The site considered here, on bacterial phosphoribosylglycinamide formyltransferase, poses a problem of mixed chemistry. Loops rich in glycine and serine expose polar backbone beside hydrophobic side chains and basic residues, so a binder must cover nonpolar surface while replacing the hydrogen bonds that polar groups make with water.

Target sequence: MKNKKKIVVFASGSGSSFENICKKFSKVNFIEITKLYCNNNKAFVIERAKKQGIESFVFQNEDLANKKILMDLQNVNPDLIVLAGFLKKIPADIINKFNKRIINIHPSLLPKYGGNGMYGLKVHEKVIENKEKETGFTIHYVDKNYDEGDIIFQKKLTIKTKNPIELAKEVLKMEHKYYPEIILKCLNEDKS

The starting design is a helical minibinder of 63 residues: DDEQIKKLVINTLESFEENGYNKDEFEDDAQYLQELAVLTDSKELQEFILKVIKYMKKKVEEQ

Folding the sequences together gives this model.
Amino acid sequence: MKNKKKIVVFASGSGSSFENICKKFSKVNFIEITKLYCNNNKAFVIERAKKQGIESFVFQNEDLANKKILMDLQNVNPDLIVLAGFLKKIPADIINKFNKRIINIHPSLLPKYGGNGMYGLKVHEKVIENKEKETGFTIHYVDKNYDEGDIIFQKKLTIKTKNPIELAKEVLKMEHKYYPEIILKCLNEDKS
Amino acid sequence: DDEQIKKLVINTLESFEENGYNKDEFEDDAQYLQELAVLTDSKELQEFILKVIKYMKKKVEEQ
């Protein structure tokens, strides 16, 4: 095993998706989760990374504009940048440098309920408010237009609740099932 | 577990108060607390977290 595939993860909160990714890949010896990037020093994901022996880069929101994160990413040189509950916009210089190597998971059937300000529980609130029959999640490449990169995978579910927290739980459970599978597919797909 | 989630919520609120009810900090904290509410099955804990968020929003608005 000479060339491990390196993943980095960006997260903002509890890190349940980060922990799920770590557990799913714990027995996959050609994959290394090299570093966690987190914008919130209060976020529990930092403790999850410490428990897994994974280095975390905790940064201030202003650091998205000052090249500090880009320079650190270039030193790591990851094969894939995985956004998992990351709530800030990835700056264009990072997107340009890591073109087609940044993926995100969004808790709606894009292009519906995407764009600026549509994240977390707000997505599920809006879906219920508009009386949608179906929701789901979308895994996509990140480009400079928030939530508008090429779609990699989508999964639908039927809405059976009027409670946004319960809907969020259902979507998150589906995200946990599929995101590691799609990450692995992205890493195994030959770019040639 | 729910006791850990409750501790994280309280620690977040205490840090927010110590830092002077900062509006930008509130935005990040609110999203984090909403995520914590998704992770529990306890209706009482969910309601507590939503009340904490509402309280924090009110304090930011009073600045």

All structures and outcomes described are computed predictions, and no binding was measured. Each trial mutates the baseline, the best design so far, and is compared with it.

## Trial 1: Gln4 to Tyr

Mutating Gln4 to Tyr in the binder's first helix leaves predicted binding essentially unchanged. Either side chain rests against target Phe44, and the aromatic ring brings no evident advantage.

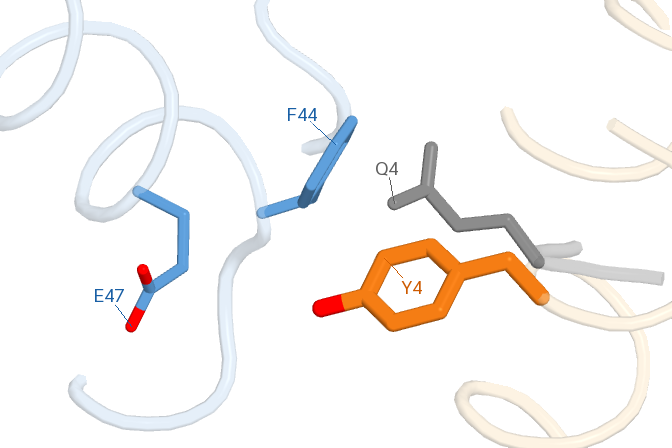
Gln4 to Tyr, with the old side chain in gray, the new one in orange, and target Phe44 and Glu47 in blue. Here and below, any dashes link polar atoms that lie close in one sampled model; the description keeps to bonds found in a majority of the models.

## Trial 2: Tyr32 to Ile

Tyr32 to Ile, in the second helix, comes out behind in the prediction. Tyrosine lies against target Gly13 and Ala43 and hydrogen-bonds to the Phe44 backbone. Isoleucine, shorter and without a hydroxyl, exchanges these interactions for contact with target Lys42.

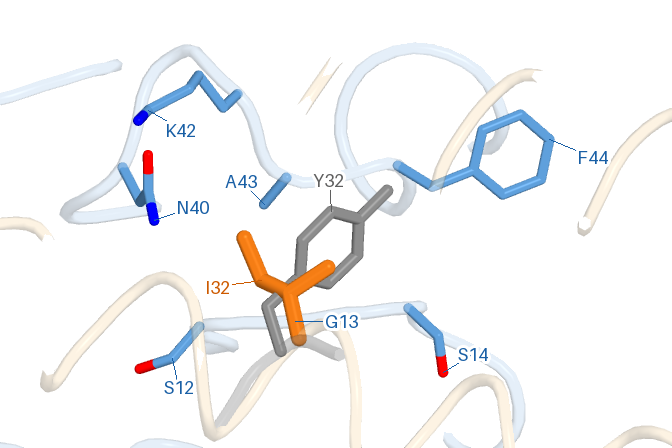
Tyr32 to Ile, beside target Gly13, Lys42, Ala43 and Phe44.

## Trial 3: Tyr32 to Val

With Tyr32 to Val, predicted binding is greatly reduced. Valine only grazes target Ser12, Gly13 and Asn40, and the tyrosine contacts disappear. Taken with the isoleucine result, this suggests that the position needs reach, and perhaps a polar tip.

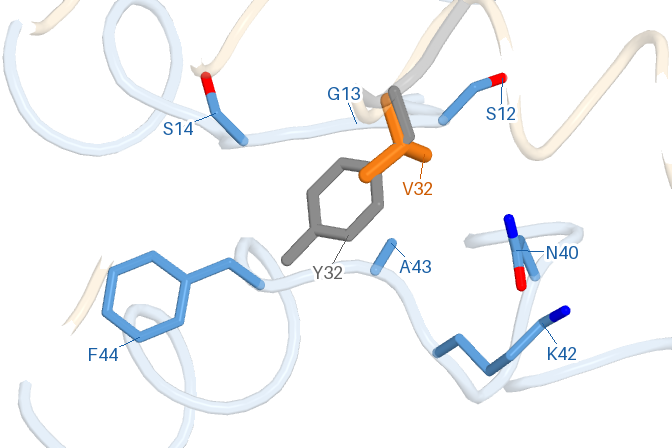
Tyr32 to Val, among target Ser12, Gly13, Asn40 and Phe44.

## Trial 4: Gln46 to Lys

Changing Gln46 to Lys in the third helix reduces predicted binding. Contact with target Ile165 persists, but the backbones of binder Val38 and Thr40 lose their hydrogen bonds to target Lys169. The added positive charge may displace that lysine.

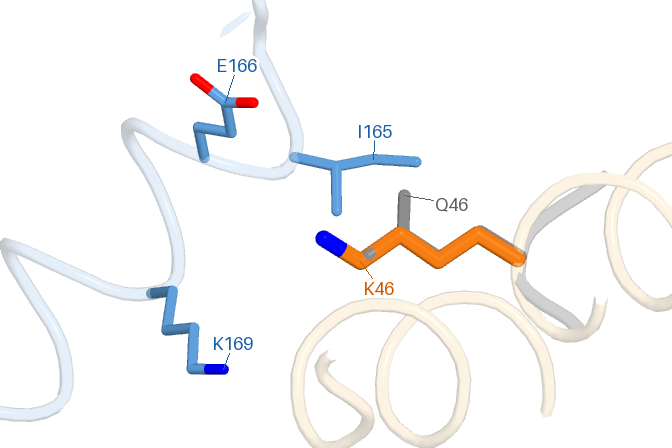
Gln46 to Lys, with target Ile165, Glu166 and Lys169.

## Trial 5: Asp28 to Tyr

The prediction places Asp28 to Tyr, in the second helix, behind the baseline. Aspartate forms a salt bridge with target Lys88 and a hydrogen bond to Asn61. Tyrosine instead leans on target Leu87, apparently a poor exchange for those polar interactions.

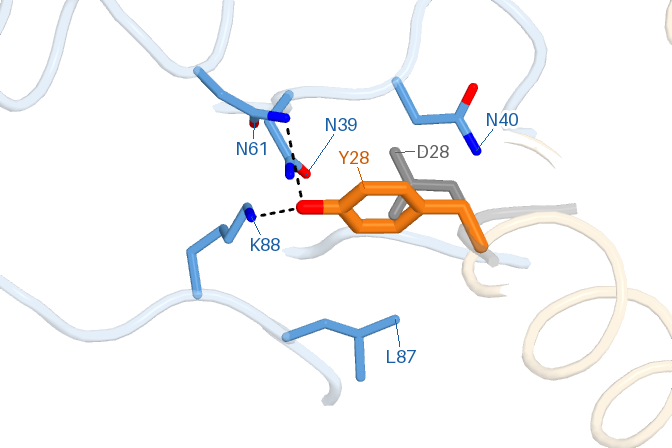
Asp28 to Tyr, near target Asn61, Leu87 and Lys88.

## Trial 6: Glu35 to His

Glu35 to His, also in the second helix, lowers predicted binding. Glutamate hydrogen-bonds to both the backbone and side chain of target Ser14, whereas histidine keeps only the contact with target Gly13. The rigid ring may be unable to align with the loop's polar groups.

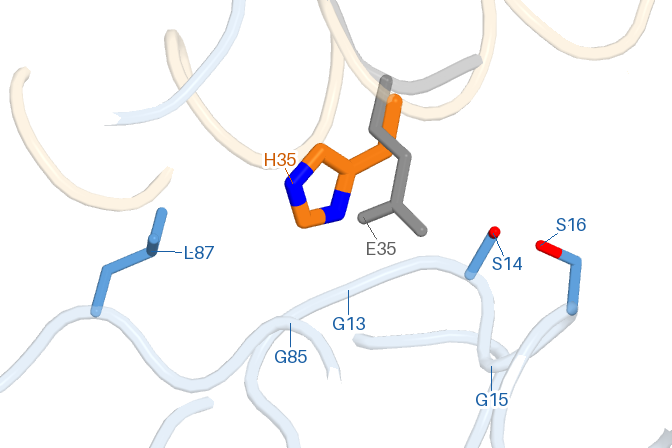
Glu35 to His, beside target Gly13 and Ser14.

## Trial 7: Leu8 to Ile

Predicted binding is reduced by Leu8 to Ile in the first helix. Both isomers touch target Phe44, although binder Asp29 no longer nestles against target Lys42. The contacts at the mutated position do not explain the result.

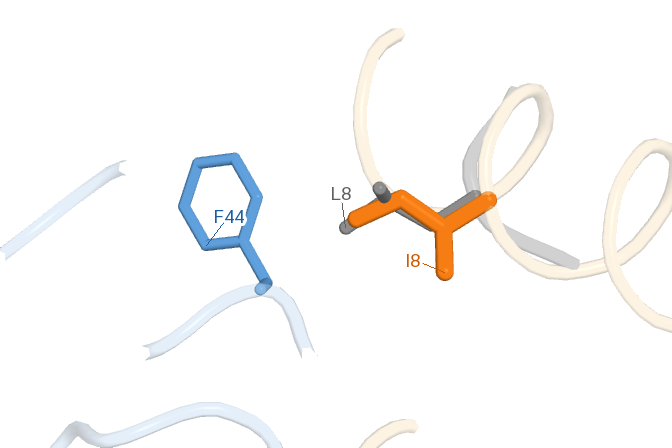
Leu8 to Ile, next to target Phe44.

## Trial 8: Leu39 to Glu

Leu39 to Glu, at the end of the second helix, comes out ahead in the prediction. Leucine scarcely meets the target, while glutamate gains a hydrogen bond to target Ser14 and a salt bridge with Arg48. A carboxylate seems better matched to this polar, basic patch. Binder Tyr32 also gains a hydrogen bond to the target Lys42 backbone, and Glu39 enters the baseline.

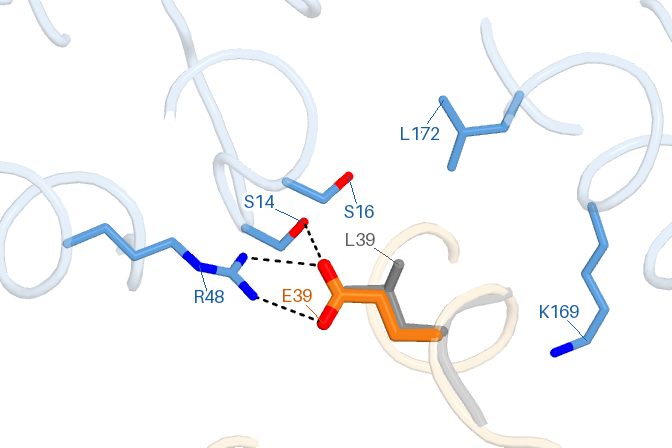
Leu39 to Glu, with target Ser14, Ser16, Arg48, Lys169 and Leu172.

## Trial 9: Thr40 to Trp

In the loop after the second helix, Thr40 to Trp reduces predicted binding. Its backbone still hydrogen-bonds to target Lys169, but binder Val38 loses its own bond to that lysine, and binder Gln4 leaves target Phe44. The indole finds no partner and may disturb the fit.

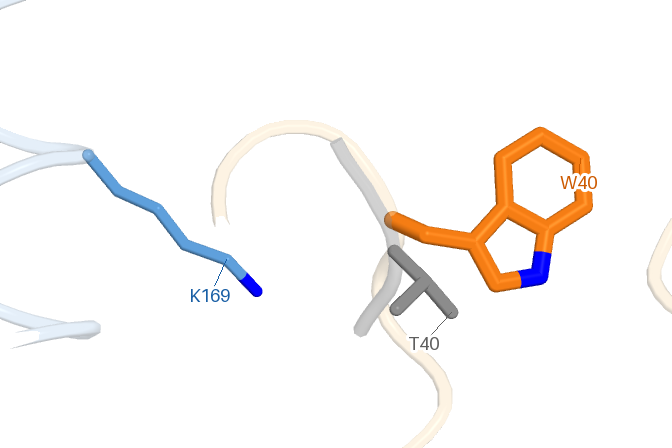
Thr40 to Trp, beside target Lys169.

## Trial 10: Glu35 to Gln

Glu35 to Gln comes out about level in the prediction and is not retained. The amide keeps the hydrogen bond to the target Ser14 backbone and trades the serine hydroxyl for the Gly85 backbone. A negative charge therefore appears dispensable here.

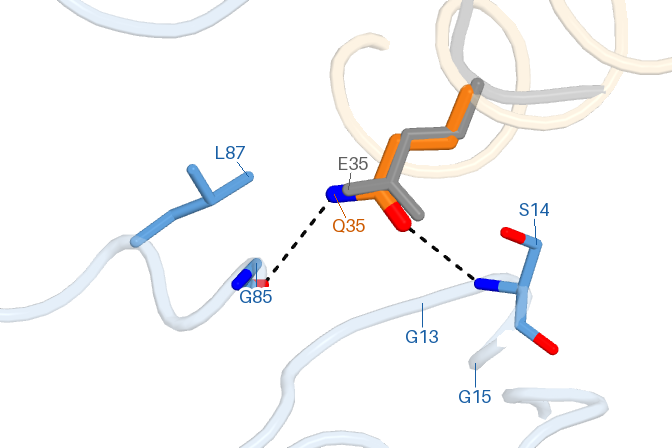
Glu35 to Gln, near target Ser14 and Gly85.

## Trial 11: Ser15 to Asp

Predicted binding is much the same after Ser15 to Asp in the first helix, so serine stays. Aspartate preserves contact with target Lys42 and adds a salt bridge. Because binder Glu25 and Asp29 already pair with that lysine, another acid may be redundant.

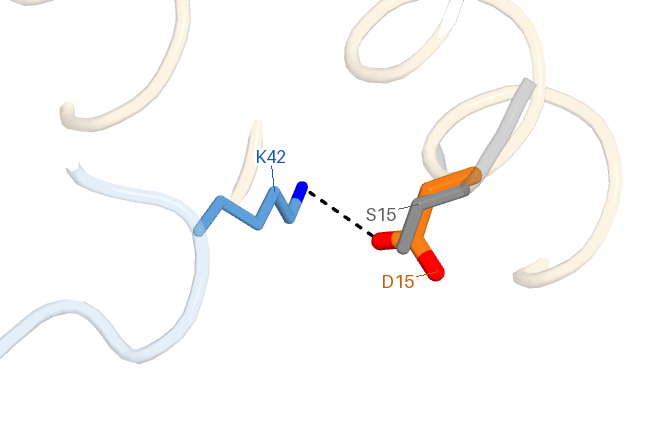
Ser15 to Asp, next to target Lys42.

## Trial 12: Leu8 to Met

Leu8 to Met falls behind in the prediction. Methionine still meets target Phe44, but polar interactions lapse between binder Glu25 and Tyr32 and target Lys42, and between binder Asp28 and target Asn61. As with isoleucine, the losses lie elsewhere, suggesting that leucine's shape helps position the second helix.

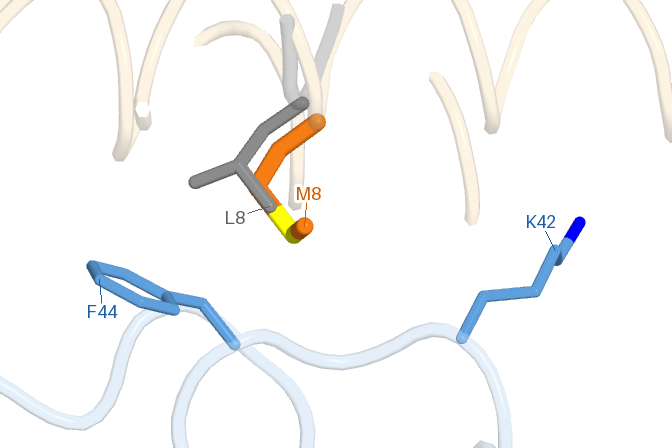
Leu8 to Met, with target Lys42 and Phe44.

## Trial 13: Glu35 to Ser

Mutating Glu35 to Ser improves predicted binding, and the change is carried forward. Serine retains the hydrogen bond to the target Ser14 backbone. Binder Gln34 gains one to the target Leu121 backbone, and binder Leu50 reaches target Ile165. Glutamate, glutamine and serine all bond to the Ser14 backbone, unlike histidine, and the smallest may let the binder settle closer.

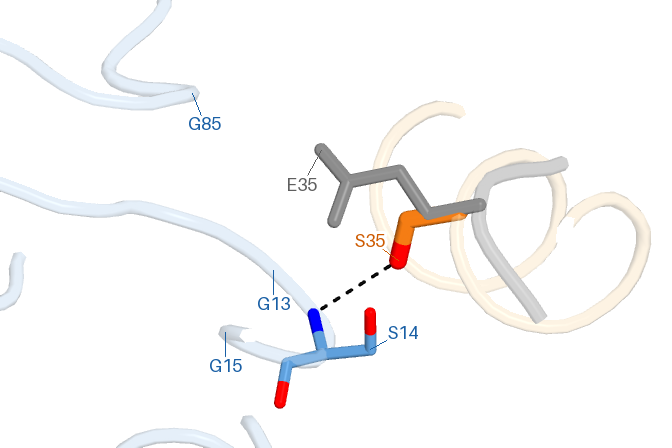
Glu35 to Ser, among target Gly13, Ser14, Gly15 and Gly85.

## Trial 14: Asp24 to Glu

Asp24 to Glu, early in the second helix, makes no appreciable difference to predicted binding and is set aside. Aspartate has no consistent partner. The longer glutamate hydrogen-bonds to target Asn61 but approaches target Glu62, so repulsion may offset the gain.

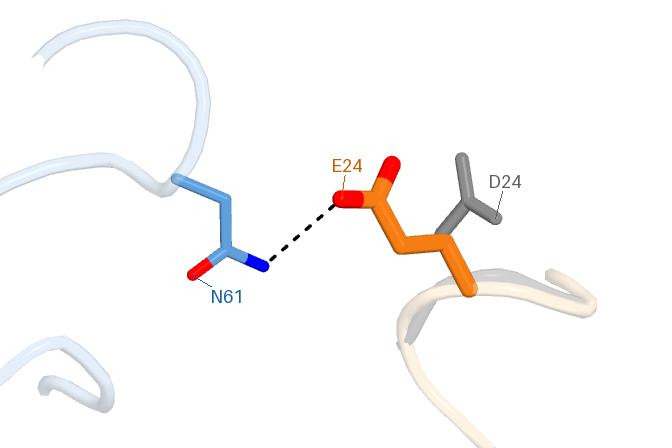
Asp24 to Glu, beside target Asn61.

## Trial 15: Lys43 to Arg

With Lys43 to Arg in the third helix, predicted binding is effectively unchanged and the baseline stands. Lysine forms a salt bridge with target Glu166, whereas arginine merely brushes target Asn163. That bridge appears to contribute little.

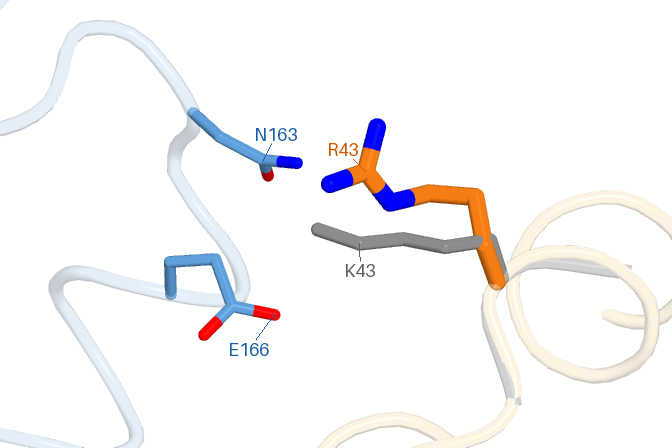
Lys43 to Arg, near target Asn163 and Glu166.

## Trial 16: Gln31 to Phe

Predicted binding is improved by Gln31 to Phe, midway along the second helix. Glutamine contacts target Leu87 and Tyr119, and phenylalanine extends this coverage to Ser12, Gly85 and Gly120. A flat, nonpolar ring plausibly suits a surface of hydrophobic side chains and exposed glycines. Hydrogen bonds also form from binder Asp29 to target Asn40 and from binder Ser35 to the target Ser14 hydroxyl. Phe31 joins the baseline.

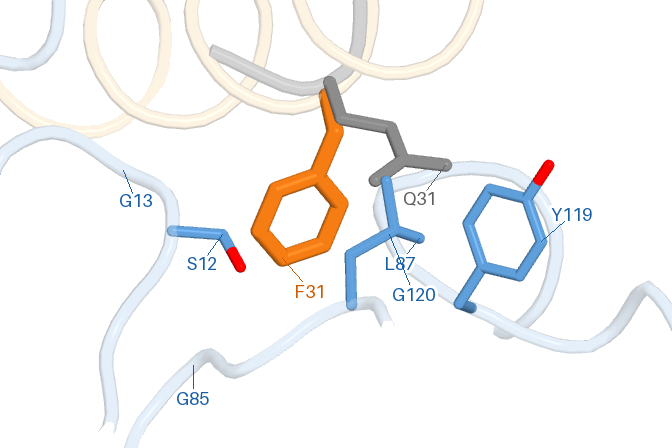
Gln31 to Phe, among target Ser12, Gly85, Leu87, Tyr119 and Gly120.

## Trial 17: Phe31 to Leu

Phe31 to Leu comes out behind in the prediction. Like glutamine, leucine reaches only target Leu87 and Tyr119, and the hydrogen bonds that accompanied phenylalanine are lost. Hydrophobicity alone thus seems insufficient without the breadth of the ring.

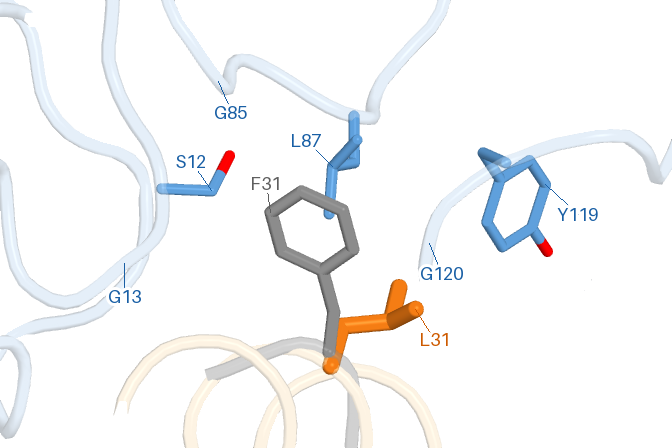
Phe31 to Leu, with target Ser12, Gly85, Leu87, Tyr119 and Gly120.

## The final design and the site's preferences

The best design combines Leu39 to Glu, Glu35 to Ser and Gln31 to Phe. It comes out far ahead of the start in the prediction, with a confidently modelled interface.

Final sequence: DDEQIKKLVINTLESFEENGYNKDEFEDDAFYLQSLAVETDSKELQEFILKVIKYMKKKVEEQ

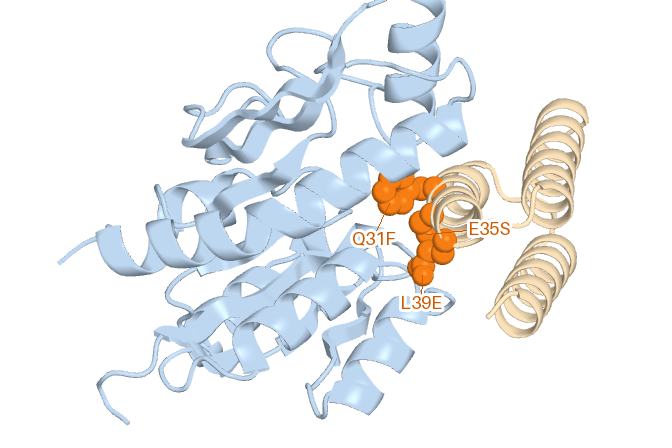
The final complex, with the target in pale blue, the binder in pale orange and the side chains that differ from the start as orange spheres.

The predictions favor an interface carried by the binder's second helix, with aromatic residues at its center. Binder Phe31 covers the surface around target Leu87 and Tyr119, while binder Tyr32 reaches the backbone of target Lys42 and Phe44. Beside them, the preference is for a small hydrogen-bonding residue at binder position 35, facing target Ser14, and for acids at positions 28 and 39, facing target Lys88 and Arg48 respectively. On the flanks, the predictions favor keeping binder Leu8 against target Phe44, binder Gln46 against target Ile165, and the backbone of binder Val38 and Thr40 within reach of target Lys169.

Extra polar contacts from binder positions 15 and 24 bring no predicted benefit. The substitutions to avoid, on this evidence, are smaller aliphatic residues at 31 or 32, tyrosine at 28, histidine at 35, tryptophan at 40, lysine at 46, and even the conservative isoleucine or methionine at 8.